The target is 1,4-alpha-glucan branching enzyme from Pseudomonadota, possibly just one domain of it.

Target sequence: MAETTTDHQTVREWAERHQGKPAAVRSTHKGGDVGIVRIMFPDAPNSEHDALVEISWDEFFDEFEKKQLALLYEPDSMFSKMVSRENAGGRGH

Starting nanobody, numbered sequentially: QVQLQESGGGLVQPGGSLRLSCAASGRIDSRDAIGWFRQAPGKGREFVASITLIGGITDYTDSVKGRFTISRDNAKNTMYLQMNNLKPEDTATYYCARDGGNYSALEEAEYDHWGQGTQVTVSS

Predicted starting complex, target first:
């Protein structure tokens, strides 16, 4: 079942449980800008390592709050998508 | 493989309404997002709205909030963009697109299948 969260510990714990790492899109990660943030799964099939650069969780969450993002995710799989926090359909999940 | 077909565009006066449809054929995964983008003459394509199929989470660009509503029907193969209180700046070609990736419903680069577009013109 998919859930939505803005809680940093929930995001980090879910990612690390699935061997996910905080990342930024390489083409946007310049000029002092963290850029577009993602959770990458380096060990998954069809990994996009060349398009992504690993960043710290601190950098990730600074951007996550700056852009007011939320994570839509499945607790028991590697599925996630970034969505806008303001327009997320879930309430407080 | 998925194919997308937009319909419902047209000419409308300022303050009017239109409802765009995006019919999908082929397989749509419940993990996908469907987005609407638009491109005005001389400008780049910009994000308008999206809906995630799982969770039904909608997102909108600021200039359309409160006026546009993205939705889907219960069959889940057709998505809609209800556009109310239309303004001249909404004039553009509108495209629907499918995001089959695992990263973001907000970024154009994640959308891998695109319709051909439908023209919306808002003019007195």
């Amino acid at each position: 079942m998919a859930e939505t969260t803005t809680d940093h510990q929930t995001v980090r714990e879910w990612a690390e449980r699935h061997q996910g790492k905080p990342a930024a899109v390489r083409s946007t990660h310049k000029g002092g800008d963290v850029g577009i943030v993602r959770i990458m799964f380096p060990d998954a099939p069809n990994s996009e390592h060349d398009a992504l650069v690993e960043i710290s969780w601190d950098e990730f969450f600074d951007e996550f709050e700056k852009k007011q993002l939320a994570l839509l995710y499945e607790p028991d799989s590697m599925f996630s998508k970034m969505v806008s926090r303001e327009n997320a359909g879930g309430r407080g999940h | 493989q998925v194919q997308l077909q937009e319909s419902g565009g047209g000419l409308v006066q300022p303050g009017g309404s239109l409802r765009l449809s995006c019919a999908a054929s082929g397989r749509i995964d419940s993990r996908d997002a469907i987005g609407w983008f638009r491109q005005a003459p001389g400008k780049g394509r910009e994000f308008v709205a999206s809906i995630t199929l799982i969770g039904g989470i909608t997102d909108y660009t600021d200039s359309v909030k409160g006026r546009f509503t993205i939705s889907r029907d219960n069959a889940k193969n057709t998505m809609y963009l209800q556009m109310n209180n239309l303004k001249p700046e909404d004039t553009a070609t509108y495209y629907c697109a499918r995001d089959g990736g695992n990263y973001s419903a907000l970024e154009e680069a994640e959308y891998d299948h695109w319709g051909q577009g439908t023209q919306v013109t808002v003019s007195s």

All structures and outcomes here are computed predictions, not measurements.

Problem: The binder changes T to I at position 52 and Y to R at 103. T52 rests on target L72; Y103 touches target R38 and L52 and bonds backbone to backbone with M82. Which way does predicted binding move?

Solution: Upward, and this mutant becomes the template, the best design so far. I52 additionally reaches target K81. R103 trades the M82 bond for one to K81 and forms a salt bridge with target E48, which may offset its like-charged neighbor R38. Either replacement could be responsible.

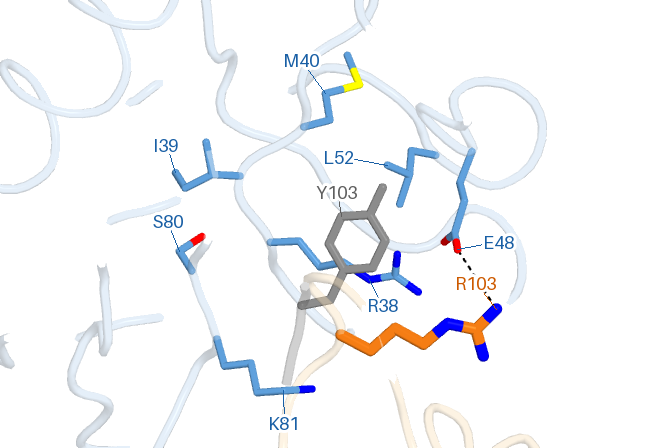
Y to R at position 103 near target R38, E48 and K81, with the old side chain gray, the new orange and target residues blue. In every panel, a dashed line is a polar contact in that particular model; the text counts only contacts that most of the models share.

Problem: Take I to L at position 57, G to N at 101 and S to P at 104. I57 contacts target L72, V83 and N87, G101's backbone bonds to K81, and S104 grazes I36 and M82. Is this a weaker predicted binder?

Solution: Yes, much weaker, with no reliable placement on the target. Losing glycine's flexibility or adding a rigid proline may distort CDR3, the third binding loop.

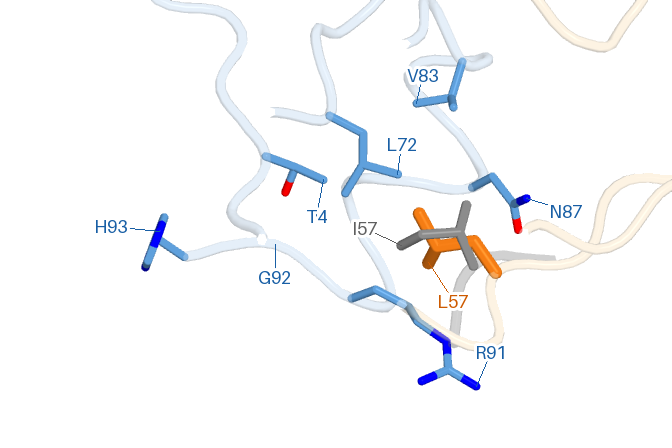
I to L at position 57, with target L72, V83 and N87.

Problem: Consider D to E at position 59, D to P at 99 and N to R at 102. D59 hydrogen-bonds to target S84 and N87, D99 pairs with K81's charge, and N102 bonds to M78's backbone. Would I regret ordering this, going by predicted binding?

Solution: Probably; it gets worse. E59 and R102 keep those partners, and R102 adds target F41, but P99 makes no lasting contact. Binder A105 also loses its backbone bond to target M82, suggesting a disturbed loop.

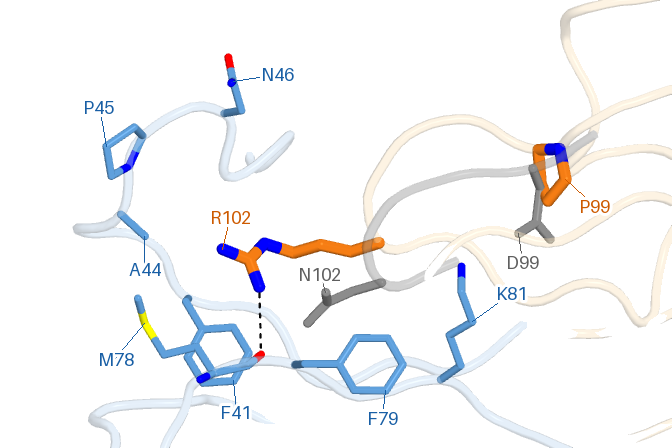
N to R at position 102 and D to P at 99, with target F41, M78 and K81.

Problem: Try D to N at position 99, G to D at 100 and E to R at 110. D99 forms a salt bridge with target K81, which G100 skims; E110 touches target I36 and pairs with R38. Do these replacements compromise predicted binding?

Solution: Yes, severely; no dependable complex emerges. Putting a positive charge beside target R38 is a plausible cause, though it is not isolated.

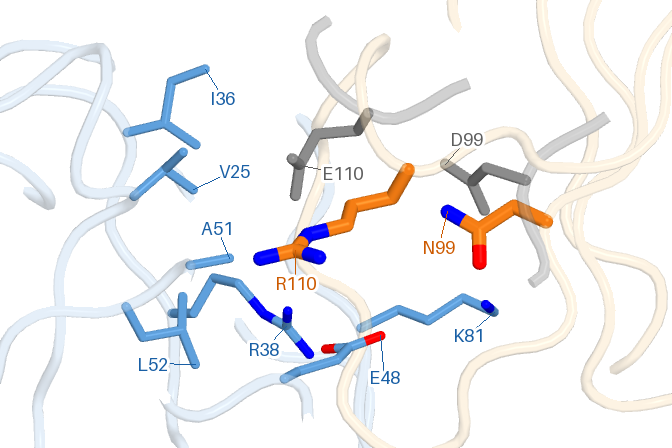
E to R at position 110 and D to N at 99, with target I36, R38 and K81.

Problem: Now come D to Y at position 59, A to G at 105 and L to F at 106. D59 bonds to target S84 and N87, A105 to M82's backbone, and L106 lies against V83 and S84. Where does predicted binding go?

Solution: Sharply downward, leaving the binding position uncertain. Two aromatic rings may crowd this target strand, and glycine may loosen the backbone pairing.

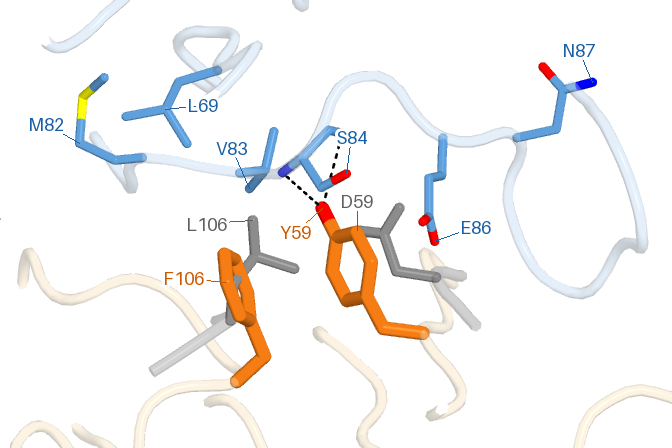
D to Y at position 59 and L to F at 106, with target V83, S84 and N87.

Problem: S104 only brushes target I36 and M82. Does S to G at position 104 weaken predicted binding?

Solution: Yes. G104 still brushes target M82, and binder N102 gains contact with target F79. The contacts do not explain the decline.

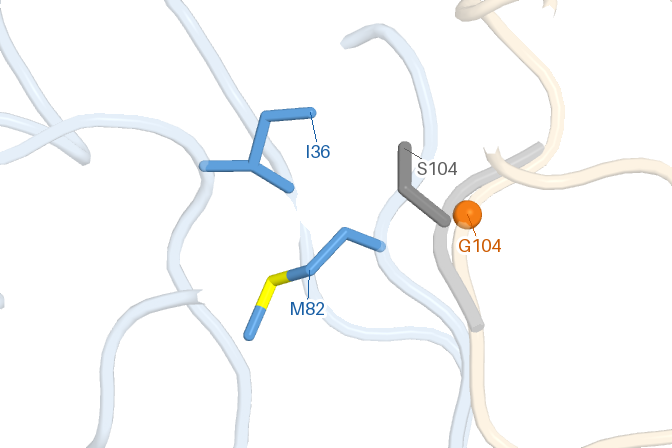
S to G at position 104, with target I36 and M82.

Problem: This mutant has G to T at position 55, D to P at 59 and E to D at 107. G55 has no regular partner, D59 bonds to target S84 and N87, and E107 touches I36 and pairs with K67. Do the binding predictions make it a regrettable order?

Solution: Probably; binding worsens. T55 gains target L72, but P59 hardly reaches N87, D107 loses the K67 salt bridge, and binder I57 leaves L72. Proline may disturb its strand, and aspartate may be too short.

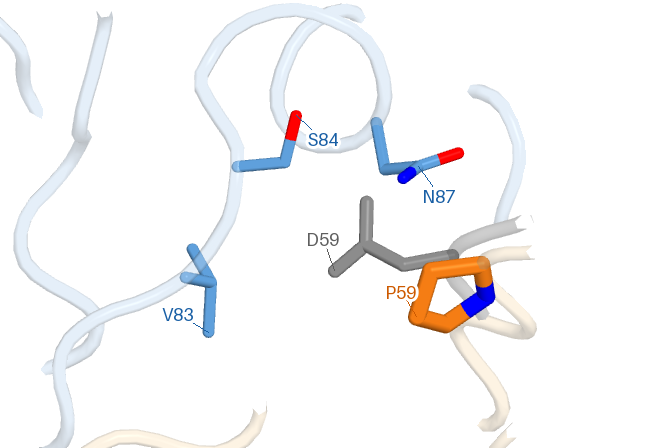
D to P at position 59, with target V83, S84 and N87.

Problem: Combine D to S at position 99, G to S at 100 and S to G at 104. D99 pairs with target K81, G100 grazes it, and S104 grazes I36 and M82. Is predicted binding compromised relative to the template?

Solution: No, it improves, and all three replacements enter the template. S99 exchanges the salt bridge for a backbone hydrogen bond to target K81, and binder R31 gains one too; S100 and G104 touch only lightly. Since G104 alone was unfavorable, the gain presumably comes from the serines or the combination.

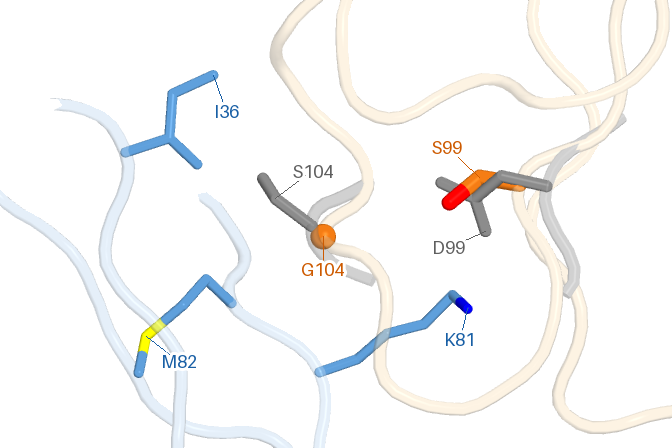
D to S at position 99 and S to G at 104, with target I36, K81 and M82.

Problem: S99 has a backbone hydrogen bond with target K81. In which direction does S to F at position 99 send predicted binding?

Solution: Far downward, with no trustworthy docked structure. The ring probably cannot fit where serine and aspartate do.

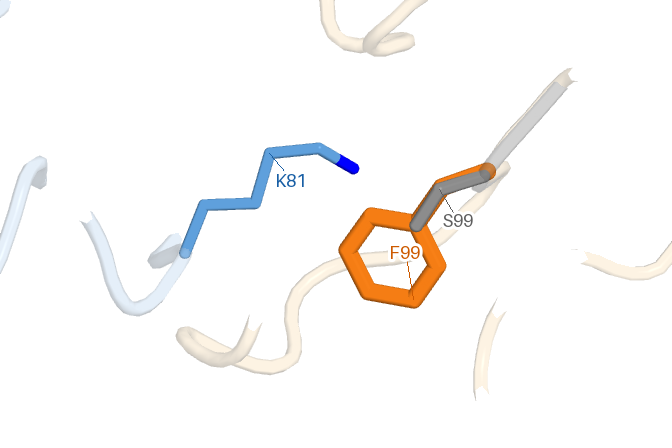
S to F at position 99 beside target K81, laid onto the template's pose.

Problem: A33 sits in faint contact with target K81. Does A to K at position 33 give a weaker predicted binder?

Solution: Yes, far weaker. K33 finds no stable partner, and binder R31 loses its bond to target K81. A long, positive side chain likely suits neither the space nor the charge there.

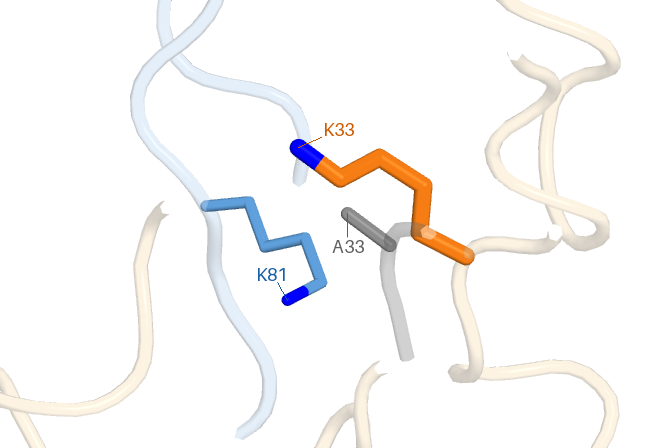
A to K at position 33, with target K81.

Problem: Take S to T at position 100 and E to K at 110. S100 skims target K81, while E110 contacts I36 and pairs with R38. Would predicted binding make me regret this order?

Solution: Very likely; it falls steeply, and no convincing complex forms. Both mutants with a positive residue at 110 fare badly, suggesting repulsion from target R38, although each carries other replacements.

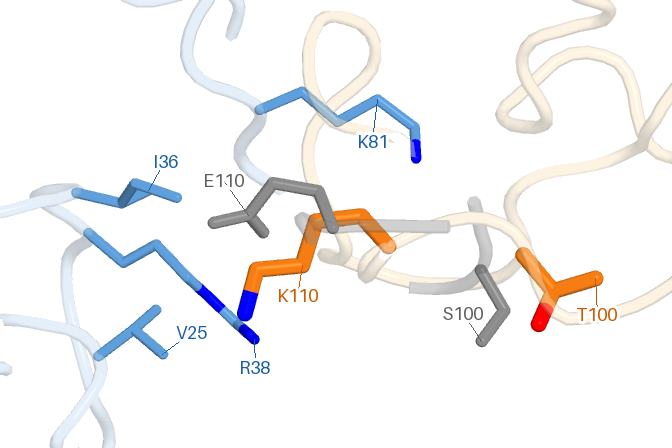
E to K at position 110 and S to T at 100, with target I36, R38 and K81.

Problem: A109 just grazes target I36. Does A to P at position 109 compromise predicted binding?

Solution: No, it roughly matches the template, which keeps A109. P109 sits more firmly on target I36, perhaps balancing lost contacts with target A88 and S80.

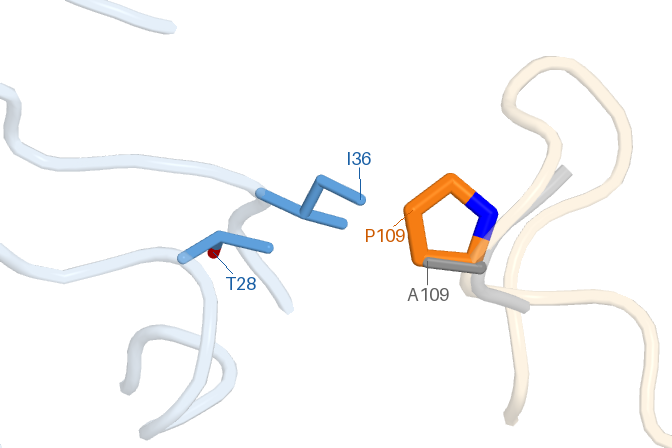
A to P at position 109, with target T28 and I36.

Problem: Consider A to L at position 105 and L to I at 106. A105 bonds backbone to backbone with target M82, and L106 covers V83 and S84. Which way does predicted binding shift?

Solution: Downward. L105 keeps the bond and adds target K81 and V83, but I106 loses V83, and binder R31 loses its bond to K81. Extra bulk or altered branching may unsettle the fit.

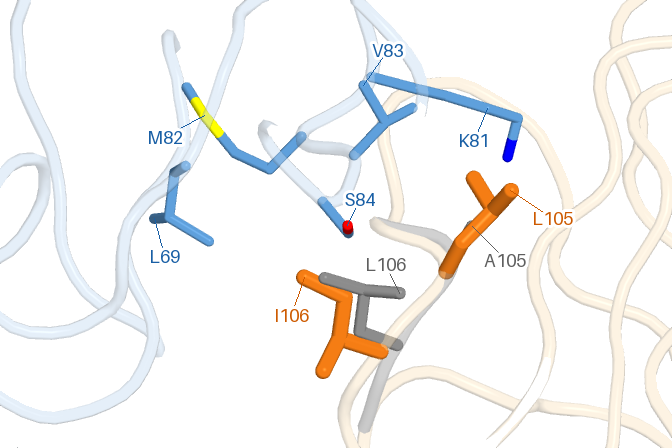
A to L at position 105 and L to I at 106, with target K81, M82, V83 and S84.

Problem: Try I to V at position 54, R to Y at 103 and A to L at 105. I54 touches target A2, E74 and F79, R103 engages R38, E48 and K81, and A105 bonds to M82. Is the mutant predicted to bind more weakly?

Solution: Yes, by a wide margin. V54 loses target E74, Y103 touches E48 without a salt bridge, and L105 gains K81 and V83 but drops the M82 bond. These losses probably add up.

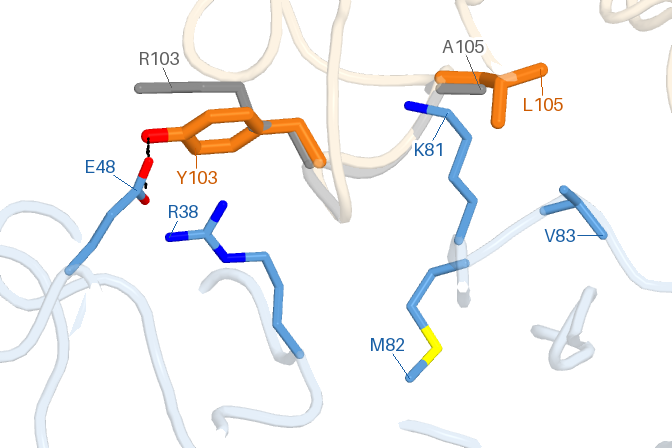
R to Y at position 103 and A to L at 105, with target R38, E48, K81 and M82.

Problem: D59 hydrogen-bonds to target N87. On predicted binding, is D to L at position 59 an order I'd regret?

Solution: No, it improves binding and joins the template. L59 nestles against target V83 and N87, and binder A33 settles onto target K81. Covering nonpolar V83 with leucine apparently outweighs the lost hydrogen bond.

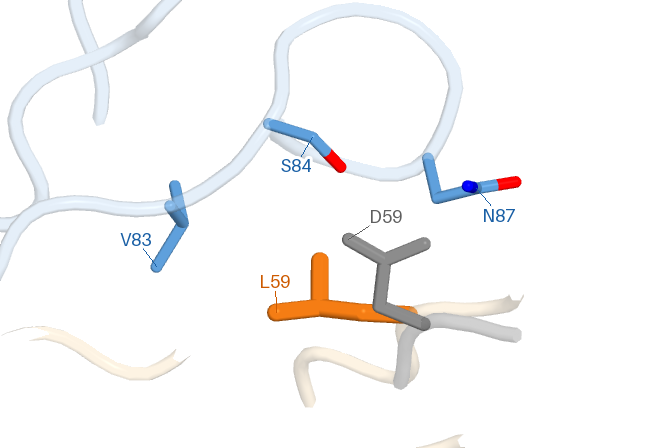
D to L at position 59, with target V83, S84 and N87.

Problem: Combine S to R at position 99, N to G at 102 and E to L at 107. S99 bonds to target K81, N102 bonds to M78 and touches F79, and E107 touches I36 and pairs with K67. Does predicted binding suffer relative to the template?

Solution: Yes, heavily, with no credible placement. Arginine may crowd and repel target K81, while leucine cannot pair with K67; the causes cannot be separated.

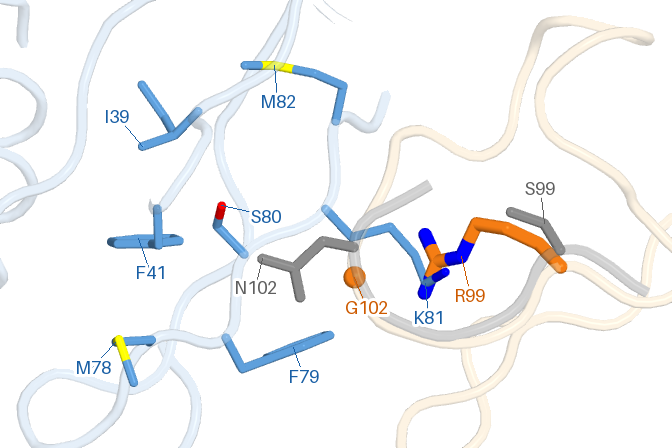
N to G at position 102 and S to R at 99, laid onto the template's pose near target M78, F79 and K81.

The best design carries I52, L59, S99, S100, R103 and G104. It is predicted to bind far better than the start, with a confidently modelled interface.

Final sequence: QVQLQESGGGLVQPGGSLRLSCAASGRIDSRDAIGWFRQAPGKGREFVASIILIGGITLYTDSVKGRFTISRDNAKNTMYLQMNNLKPEDTATYYCARSSGNRGALEEAEYDHWGQGTQVTVSS

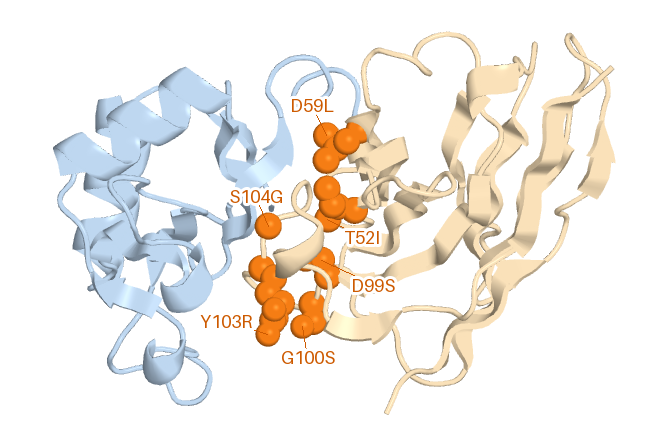
The whole final complex, with the target pale blue, the binder pale orange and changed side chains as orange spheres.

The predictions favor a binder that follows the target from M78 to S84, with backbone hydrogen bonds from binder R31, S99, G101 and R103 to target K81, and from binder A105 to target M82. Small residues suit binder positions 33, 99 and 105. Medium-sized nonpolar side chains supply the packing: binder I52 and I57 on target L72, I54 on F79, and L59 and L106 on V83. Around them, binder R31, K65, R103, E107 and E110 pair with target E74, E86, E48, K67 and R38, respectively.

The clearest things to avoid are phenylalanine at binder position 99 and lysine at 33, both beside target K81. Mutants with several replacements also caution against a positive charge at 110, leucine at 105, and shortening or neutralizing E107.